Minibinder design against an AfsR/SARP family regulator

The target is an AfsR/SARP family transcriptional regulator from Actinomycetes, possibly a single domain of the full protein. The site is a largely helical surface, edged by loops, that mixes nonpolar and charged side chains. All structures and outcomes described here are computed predictions, and none has been measured.

Target sequence: MEEDGRLRITLLDGFEAVRGKVVVAIPGARLRSLTVRLALAGGRPVQQHVLADAIWAGDPPAGRAHALQALVSRLRRVLGSAGSVEQTAGGYRLGIDPADVDALRFERRAAAGRQCLRAGDPLGAAALLGDATALWGAWPGAEPAVS

Starting binder, 94 residues: QDILEELRPKLFPNIDEIRKLLEQAEESLESGGDDAEALLEALFEKAEEASENFRRLISLVREFEEEKLEEDDDDDEEEEEEEEEEEEEEEEEE

Modelled complex:
Amino acid sequence: MEEDGRLRITLLDGFEAVRGKVVVAIPGARLRSLTVRLALAGGRPVQQHVLADAIWAGDPPAGRAHALQALVSRLRRVLGSAGSVEQTAGGYRLGIDPADVDALRFERRAAAGRQCLRAGDPLGAAALLGDATALWGAWPGAEPAVS
Amino acid sequence: QDILEELRPKLFPNIDEIRKLLEQAEESLESGGDDAEALLEALFEKAEEASENFRRLISLVREFEEEKLEEDDDDDEEEEEEEEEEEEEEEEEE
């Protein structure tokens, strides 16, 4: 139970990692790619080779398991107490709630809105779509002073 | 440099258009117009396309994992994983 709030990742209007009101700096393109791929999985495990492909694309290093392990170790250090990267049976997962990833929140709200429309509730559908589109520009650190 | 930044315009090409059409749908609902459902269907199709593009990014990585091992040309994922481990040990001897 962390005192500083939960880790949040924004992707819709630019990449940012935030805990509470504090930006978590994630330096370097490879470390950011690792973070984005883990976040898009919504806290679910991602296999090692999937992560390696996302980070190195068509030019993987010869010892990609070791190279990935080094990046994960660095991500753990960068996150500190703000978040966790847990080893799983064949890969890794980021300790994050899918609701704290704005792109995944958008997806969930749009899907719920379409279900409302199919259920004959077009006012509810419109409200949910409005909520989904409001996620652009909604920075975690840009909210009013609500403690 | 970030792949999401390169893909972002393709994922959400016109959020302002979606907001404008939503406003029209809301006005139609208030007036009891017959076109509100059609407008909402078009809007959810646009939203679904955006979600599919995010899923395509995630699914490209998942599909790369699955297709690299099992798509149309090869249909045994389990056997390939086991063979890869054994082949790596044998090829070191070679």

The binder lays its first two helices across the site. Helix 1 runs from the target's L12 and W136 toward P122 and L123, while helix 2 covers the target's F106, L117 and L129 and forms salt bridges with R114 and E107. Each candidate is made from the parent sequence, meaning the best design so far, and compared with it.

The first candidate is L29->K, replacing a helix 1 leucine that rests on the target's P122 and L123. Judged against the parent sequence, its predicted hold on the target is far looser, and it is dropped. No reliable binding arrangement emerges, probably because a charged lysine is a poor partner for this nonpolar patch.

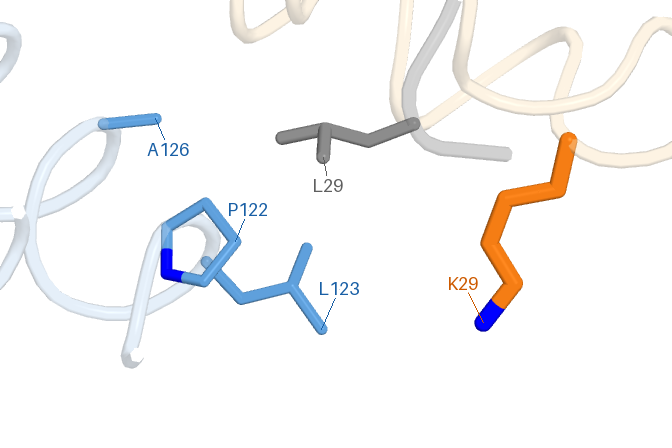
L29->K laid onto the parent pose near target P122, L123 and A126, with the old side chain gray, the new one orange and target residues blue. Here and below, any dashes link polar atoms that lie close in one sampled model; the text follows the consensus of the predictions, so the two can differ.

F44->L alters a helix 2 residue lying against the target's G113, R114, L117, A125 and L129. Predicted binding goes up, and this becomes the parent sequence. The binder shifts, and leucine keeps those partners except A125 while adding A110. A smaller side chain that is still hydrophobic may let the helix settle more comfortably.

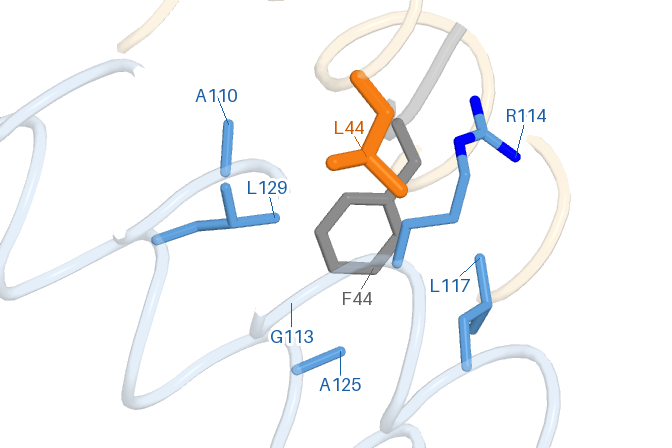
F44->L with target A110, G113, R114, L117, A125 and L129.

S51->H enlarges a helix 2 serine that touches the target's E107. If tested, it should come out about level with the parent sequence, so serine stays. Histidine hydrogen-bonds to the target's E107 and the backbone of A103, and also meets F106. The binder moves, however, and its D2 loses a salt bridge to target R32, so gains and losses may cancel.

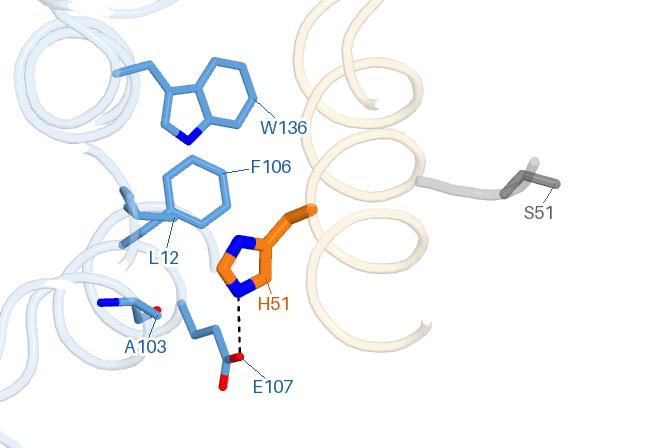
S51->H near target A103, F106 and E107, with the old binder laid onto the new pose.

The next candidate combines L22->E, E37->Y and L44->M. In the parent, L22 contacts the target's A126 and L129, E37 contacts L117, and L44 sits among A110, G113, R114, L117 and L129. The model expects greatly diminished binding, and the set is discarded. No dependable pose is found. Burying a glutamate at position 22 is a plausible cause, although the mutations cannot be separated.

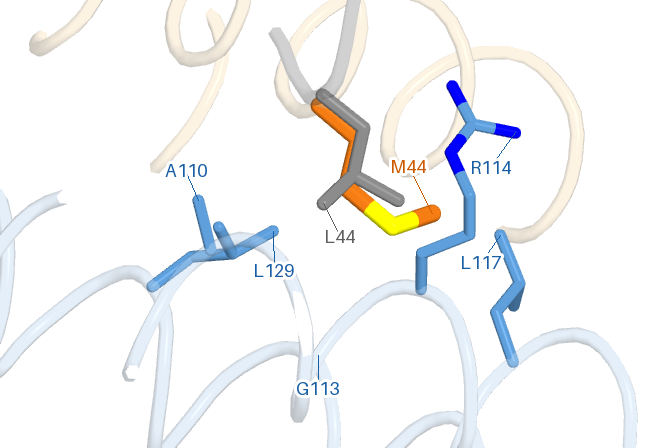
L44->M with target A110, G113, R114, L117 and L129.

R8->F, R19->M and E48->T come together. The binder's R8 lies against target G14, R19 hydrogen-bonds to the backbone of T133, and E48 pairs with R114. Swapping these in is predicted to leave a much weaker binder, so the parent stands. F8 and M19 only graze the target. T48 hydrogen-bonds to target R114, but the salt bridges from both E48 and E41 are gone, which may account for part of the decline.

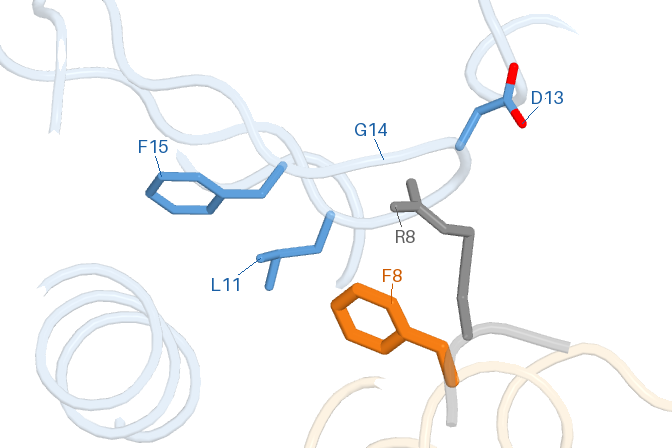
R8->F with target L11, D13, G14 and F15.

Another candidate makes I18->M, L40->I and L44->I. The binder's I18 only brushes the target's T133 and W136, L40 covers L117, P122 and A126, and L44 occupies its patch around R114, L117 and L129. Modelled binding is stronger, and all three mutations are carried forward. In a shifted pose, M18 reaches the target's F106 and T133, I40 retains L117 and P122, and I44 retains R114, L117 and L129. The binder's A50 also meets target F106. Better packing around that ring could be the benefit, but no single mutation can take the credit.

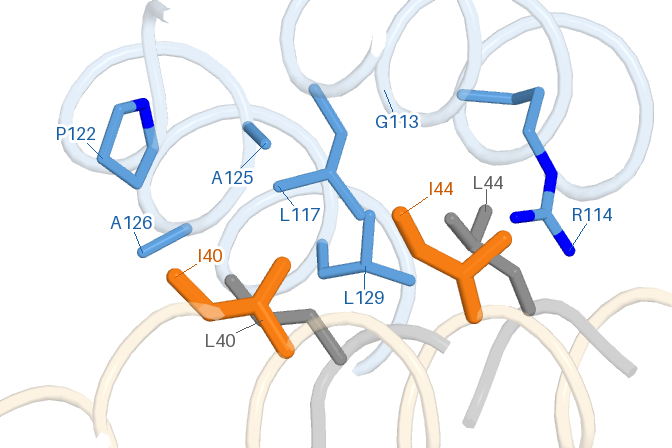
L44->I and L40->I with target R114, L117, P122, A126 and L129.

I44->A, A47->L and E83->Y follow. The binder's I44 contacts target R114, L117 and L129, A47 faces F106, and E83 in helix 3 has no lasting partner. The predicted grip is far looser than the parent's, and none is kept. A44 touches only target R114, L47 spreads onto A110 and L129, and Y83 skims R74. As the binder moves, its M18 leaves target F106. The added bulk at 47 apparently fails to replace the hydrophobic cover removed at 44.

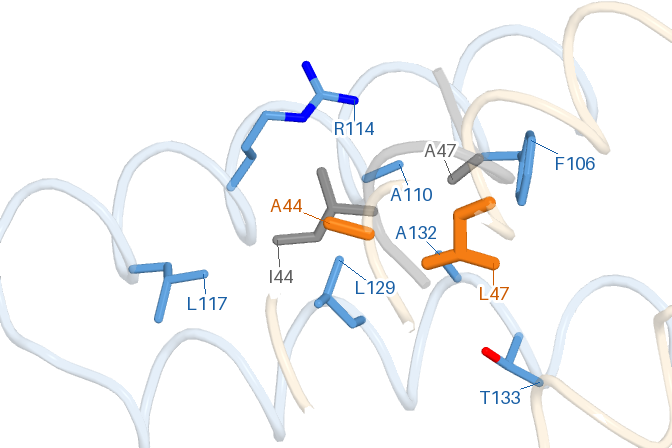
A47->L and I44->A with target F106, A110, R114, L117 and L129.

R19->H changes a helix 1 arginine that by now makes only glancing contact with the target's T133 and W136. Predicted binding rises, giving a new parent sequence. Histidine settles against target T133 and the pose adjusts: binder R8 forms a salt bridge with D13, binder L4 meets G14, and binder L11 meets W136. Binder F12 leaves W136 and D2 loses its salt bridge, but the compact ring seems to seat helix 1 better overall.

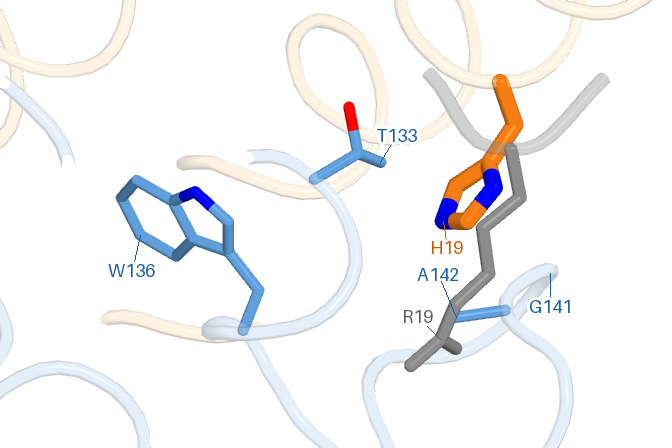
R19->H with target T133, W136, G141 and A142.

E78->D shortens a helix 3 residue with no consistent target contact. It should finish roughly level with the parent in predicted binding, and is not adopted. Aspartate keeps the charge and likewise stays clear of the target, so little change is reasonable.

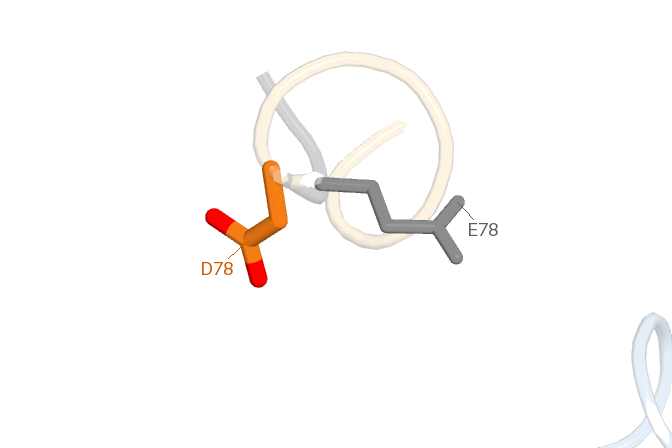
E78->D with the old binder laid onto the new pose and no target residue close enough to draw.

L7->V, L11->Q and E70->A are applied together. The binder's L7 grazes target W139, its L11 rests on W136 and W139, and its E70 lies near the similarly charged D59. The model expects diminished binding, so the parent is retained. None of the new residues holds a contact, and binder I15 loses target W139. Giving up nonpolar packing on the tryptophans probably outweighs any relief from charge repulsion.

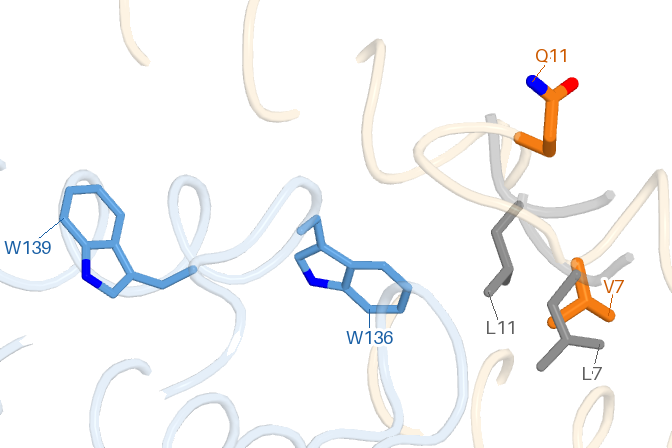
L11->Q and L7->V with target W136 and W139.

The next set is L29->E, E41->M and E78->S. Binder L29 covers target P122 and L123, E41 pairs with R114, and E78 has no steady partner. These substitutions should leave a far weaker binder, and are set aside. E29 keeps only target L123, M41 touches L117 but cannot form the salt bridge, and S78 stays free. The result agrees with the lysine candidate in suggesting that position 29 tolerates charge poorly, though the lost ion pair may also matter.

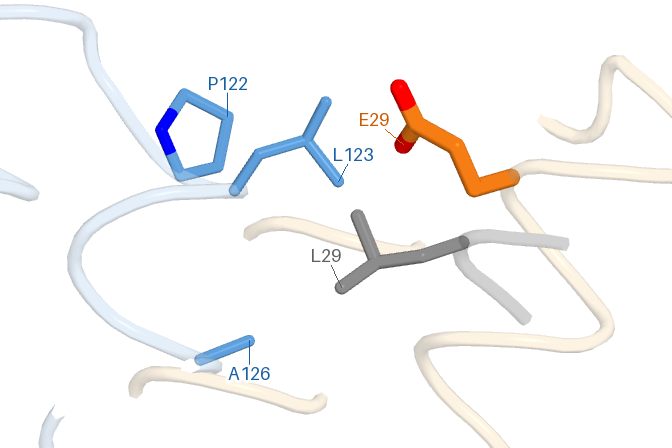
L29->E with target P122, L123 and A126.

L43->F enlarges a helix 2 leucine that contacts the target's L129. Computed binding is much weaker, and leucine remains. The ring reaches target T133 as well as L129, but the binder shifts, separating its L4, R8 and L11 from their contacts with G14, D13 and W136. Despite new contacts elsewhere, the extra bulk appears to unseat the start of helix 1.

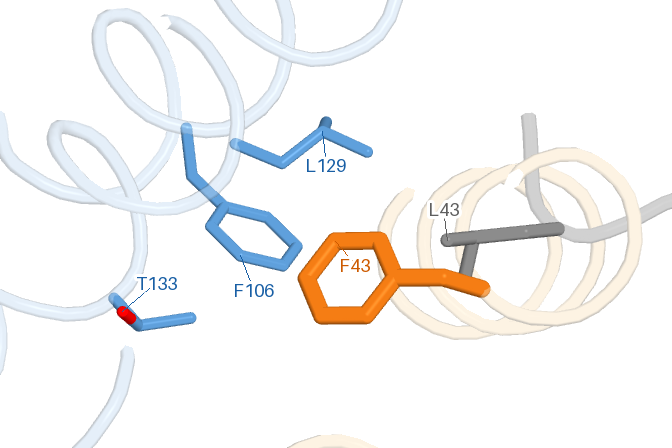
L43->F with target F106, L129 and T133.

A47->L returns alongside R62->F and E84->W. Binder A47 faces target F106, R62 touches S33 and hydrogen-bonds to the backbone of A54, and E84 just reaches R74. The predicted hold is looser than the parent's, and the candidate is not kept. L47 adds target L129, F62 lies on R32, S33 and V36, and W84 hydrogen-bonds to H66. Yet the same helix 1 contacts vanish as with L43->F, suggesting again that larger side chains can cost more through displacement than they gain locally.

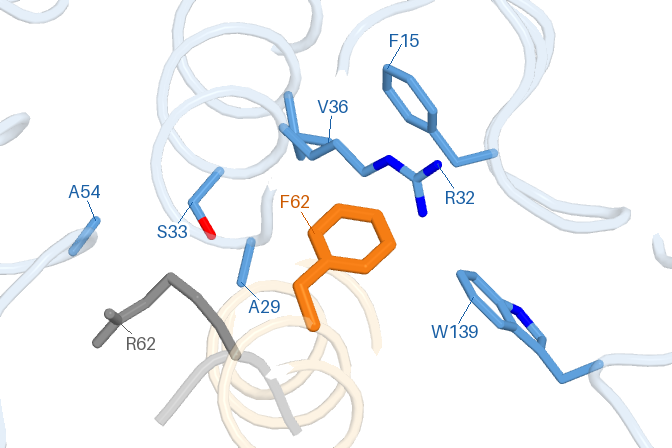
R62->F with target R32, S33, V36 and A54.

E63->Q neutralizes a helix 2 residue that hardly reaches the target's A57. Predicted binding stays about where it was, and the parent is unchanged. Glutamine makes fuller contact with A57, while binder R8 loses its salt bridge to target D13. Charge at this peripheral position seems to matter little.

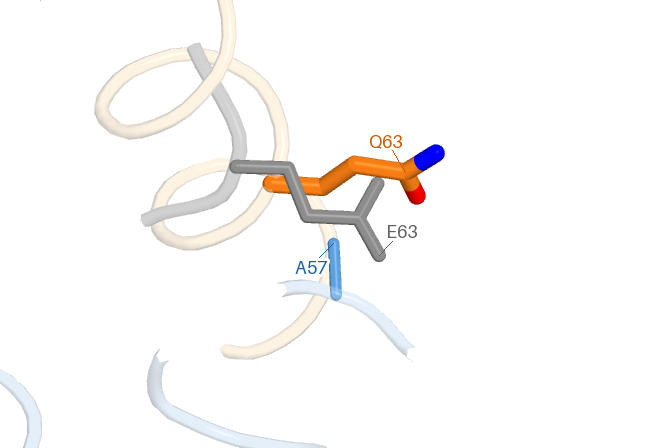
E63->Q with target A57.

I40->V trims a binder residue lying on the target's L117 and P122. If tested, it should roughly match the parent, so isoleucine stays. Valine keeps L117 but loses P122, and after a shift binder E41 also touches L117. This position appears to accept a somewhat smaller aliphatic side chain.

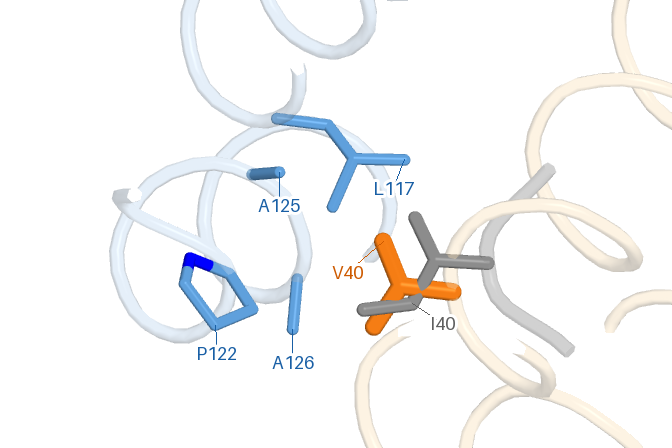
I40->V with target L117, P122, A125 and A126.

I3->M, F12->R and I58->V make up the next candidate. Binder I3 has no stable contact, F12 rests on target P140 and G141, and I58 touches V36. The model expects improved binding, and this becomes the parent sequence. M3 remains free, R12 keeps target G141, and V58 meets the target's L40. In the altered pose, binder D73 forms a salt bridge with target R30 and binder D76 reaches R74. These distant contacts may explain the gain, but which mutation brings them about is unclear.

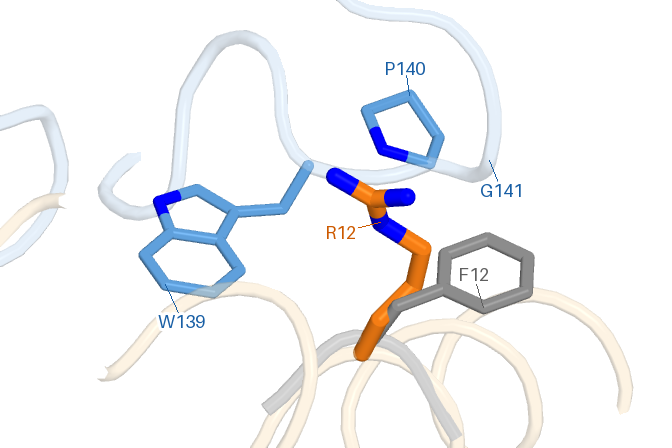
F12->R with target W139, P140 and G141.

That candidate is the best overall, with a confidently modelled interface and predicted binding far stronger than at the start. It carries I3->M, F12->R, I18->M, R19->H, L40->I, F44->I (by way of leucine) and I58->V.

Final sequence: QDMLEELRPKLRPNIDEMHKLLEQAEESLESGGDDAEALIEALIEKAEEASENFRRLVSLVREFEEEKLEEDDDDDEEEEEEEEEEEEEEEEEE

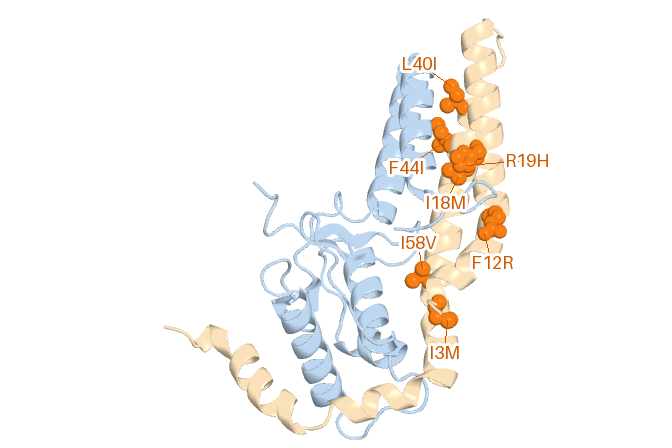
The final complex, with the target pale blue, the binder pale orange and side chains that differ from the start shown as orange spheres.

The predictions favor a binder that covers the target's nonpolar surface with moderately sized side chains. That means leucine at binder position 29 for target P122 and L123, isoleucine or valine at 40 for L117, leucine at 43 for L129, and leucine or isoleucine at 44 between L117 and L129. They also favor histidine at 19 against target T133. Less certainly, since the evidence comes from combined mutations, they support methionine at 18 and alanine at 47 by target F106, and leucine at 11 on W136 and W139.

Around this core, the favored design pairs binder E41 and E48 with target R114, R55 with E107, R8 with D13, and D73 and D76 with R30 and R74, though these pairs are not tested singly. The substitutions tried alone at binder positions 51, 63 and 78 make little predicted difference. The models argue against charge at 29 and probably 22, an aromatic ring at 43, and probably alanine at 44. Added bulk that gains a local contact is disfavored when it pulls helix 1 away from the target.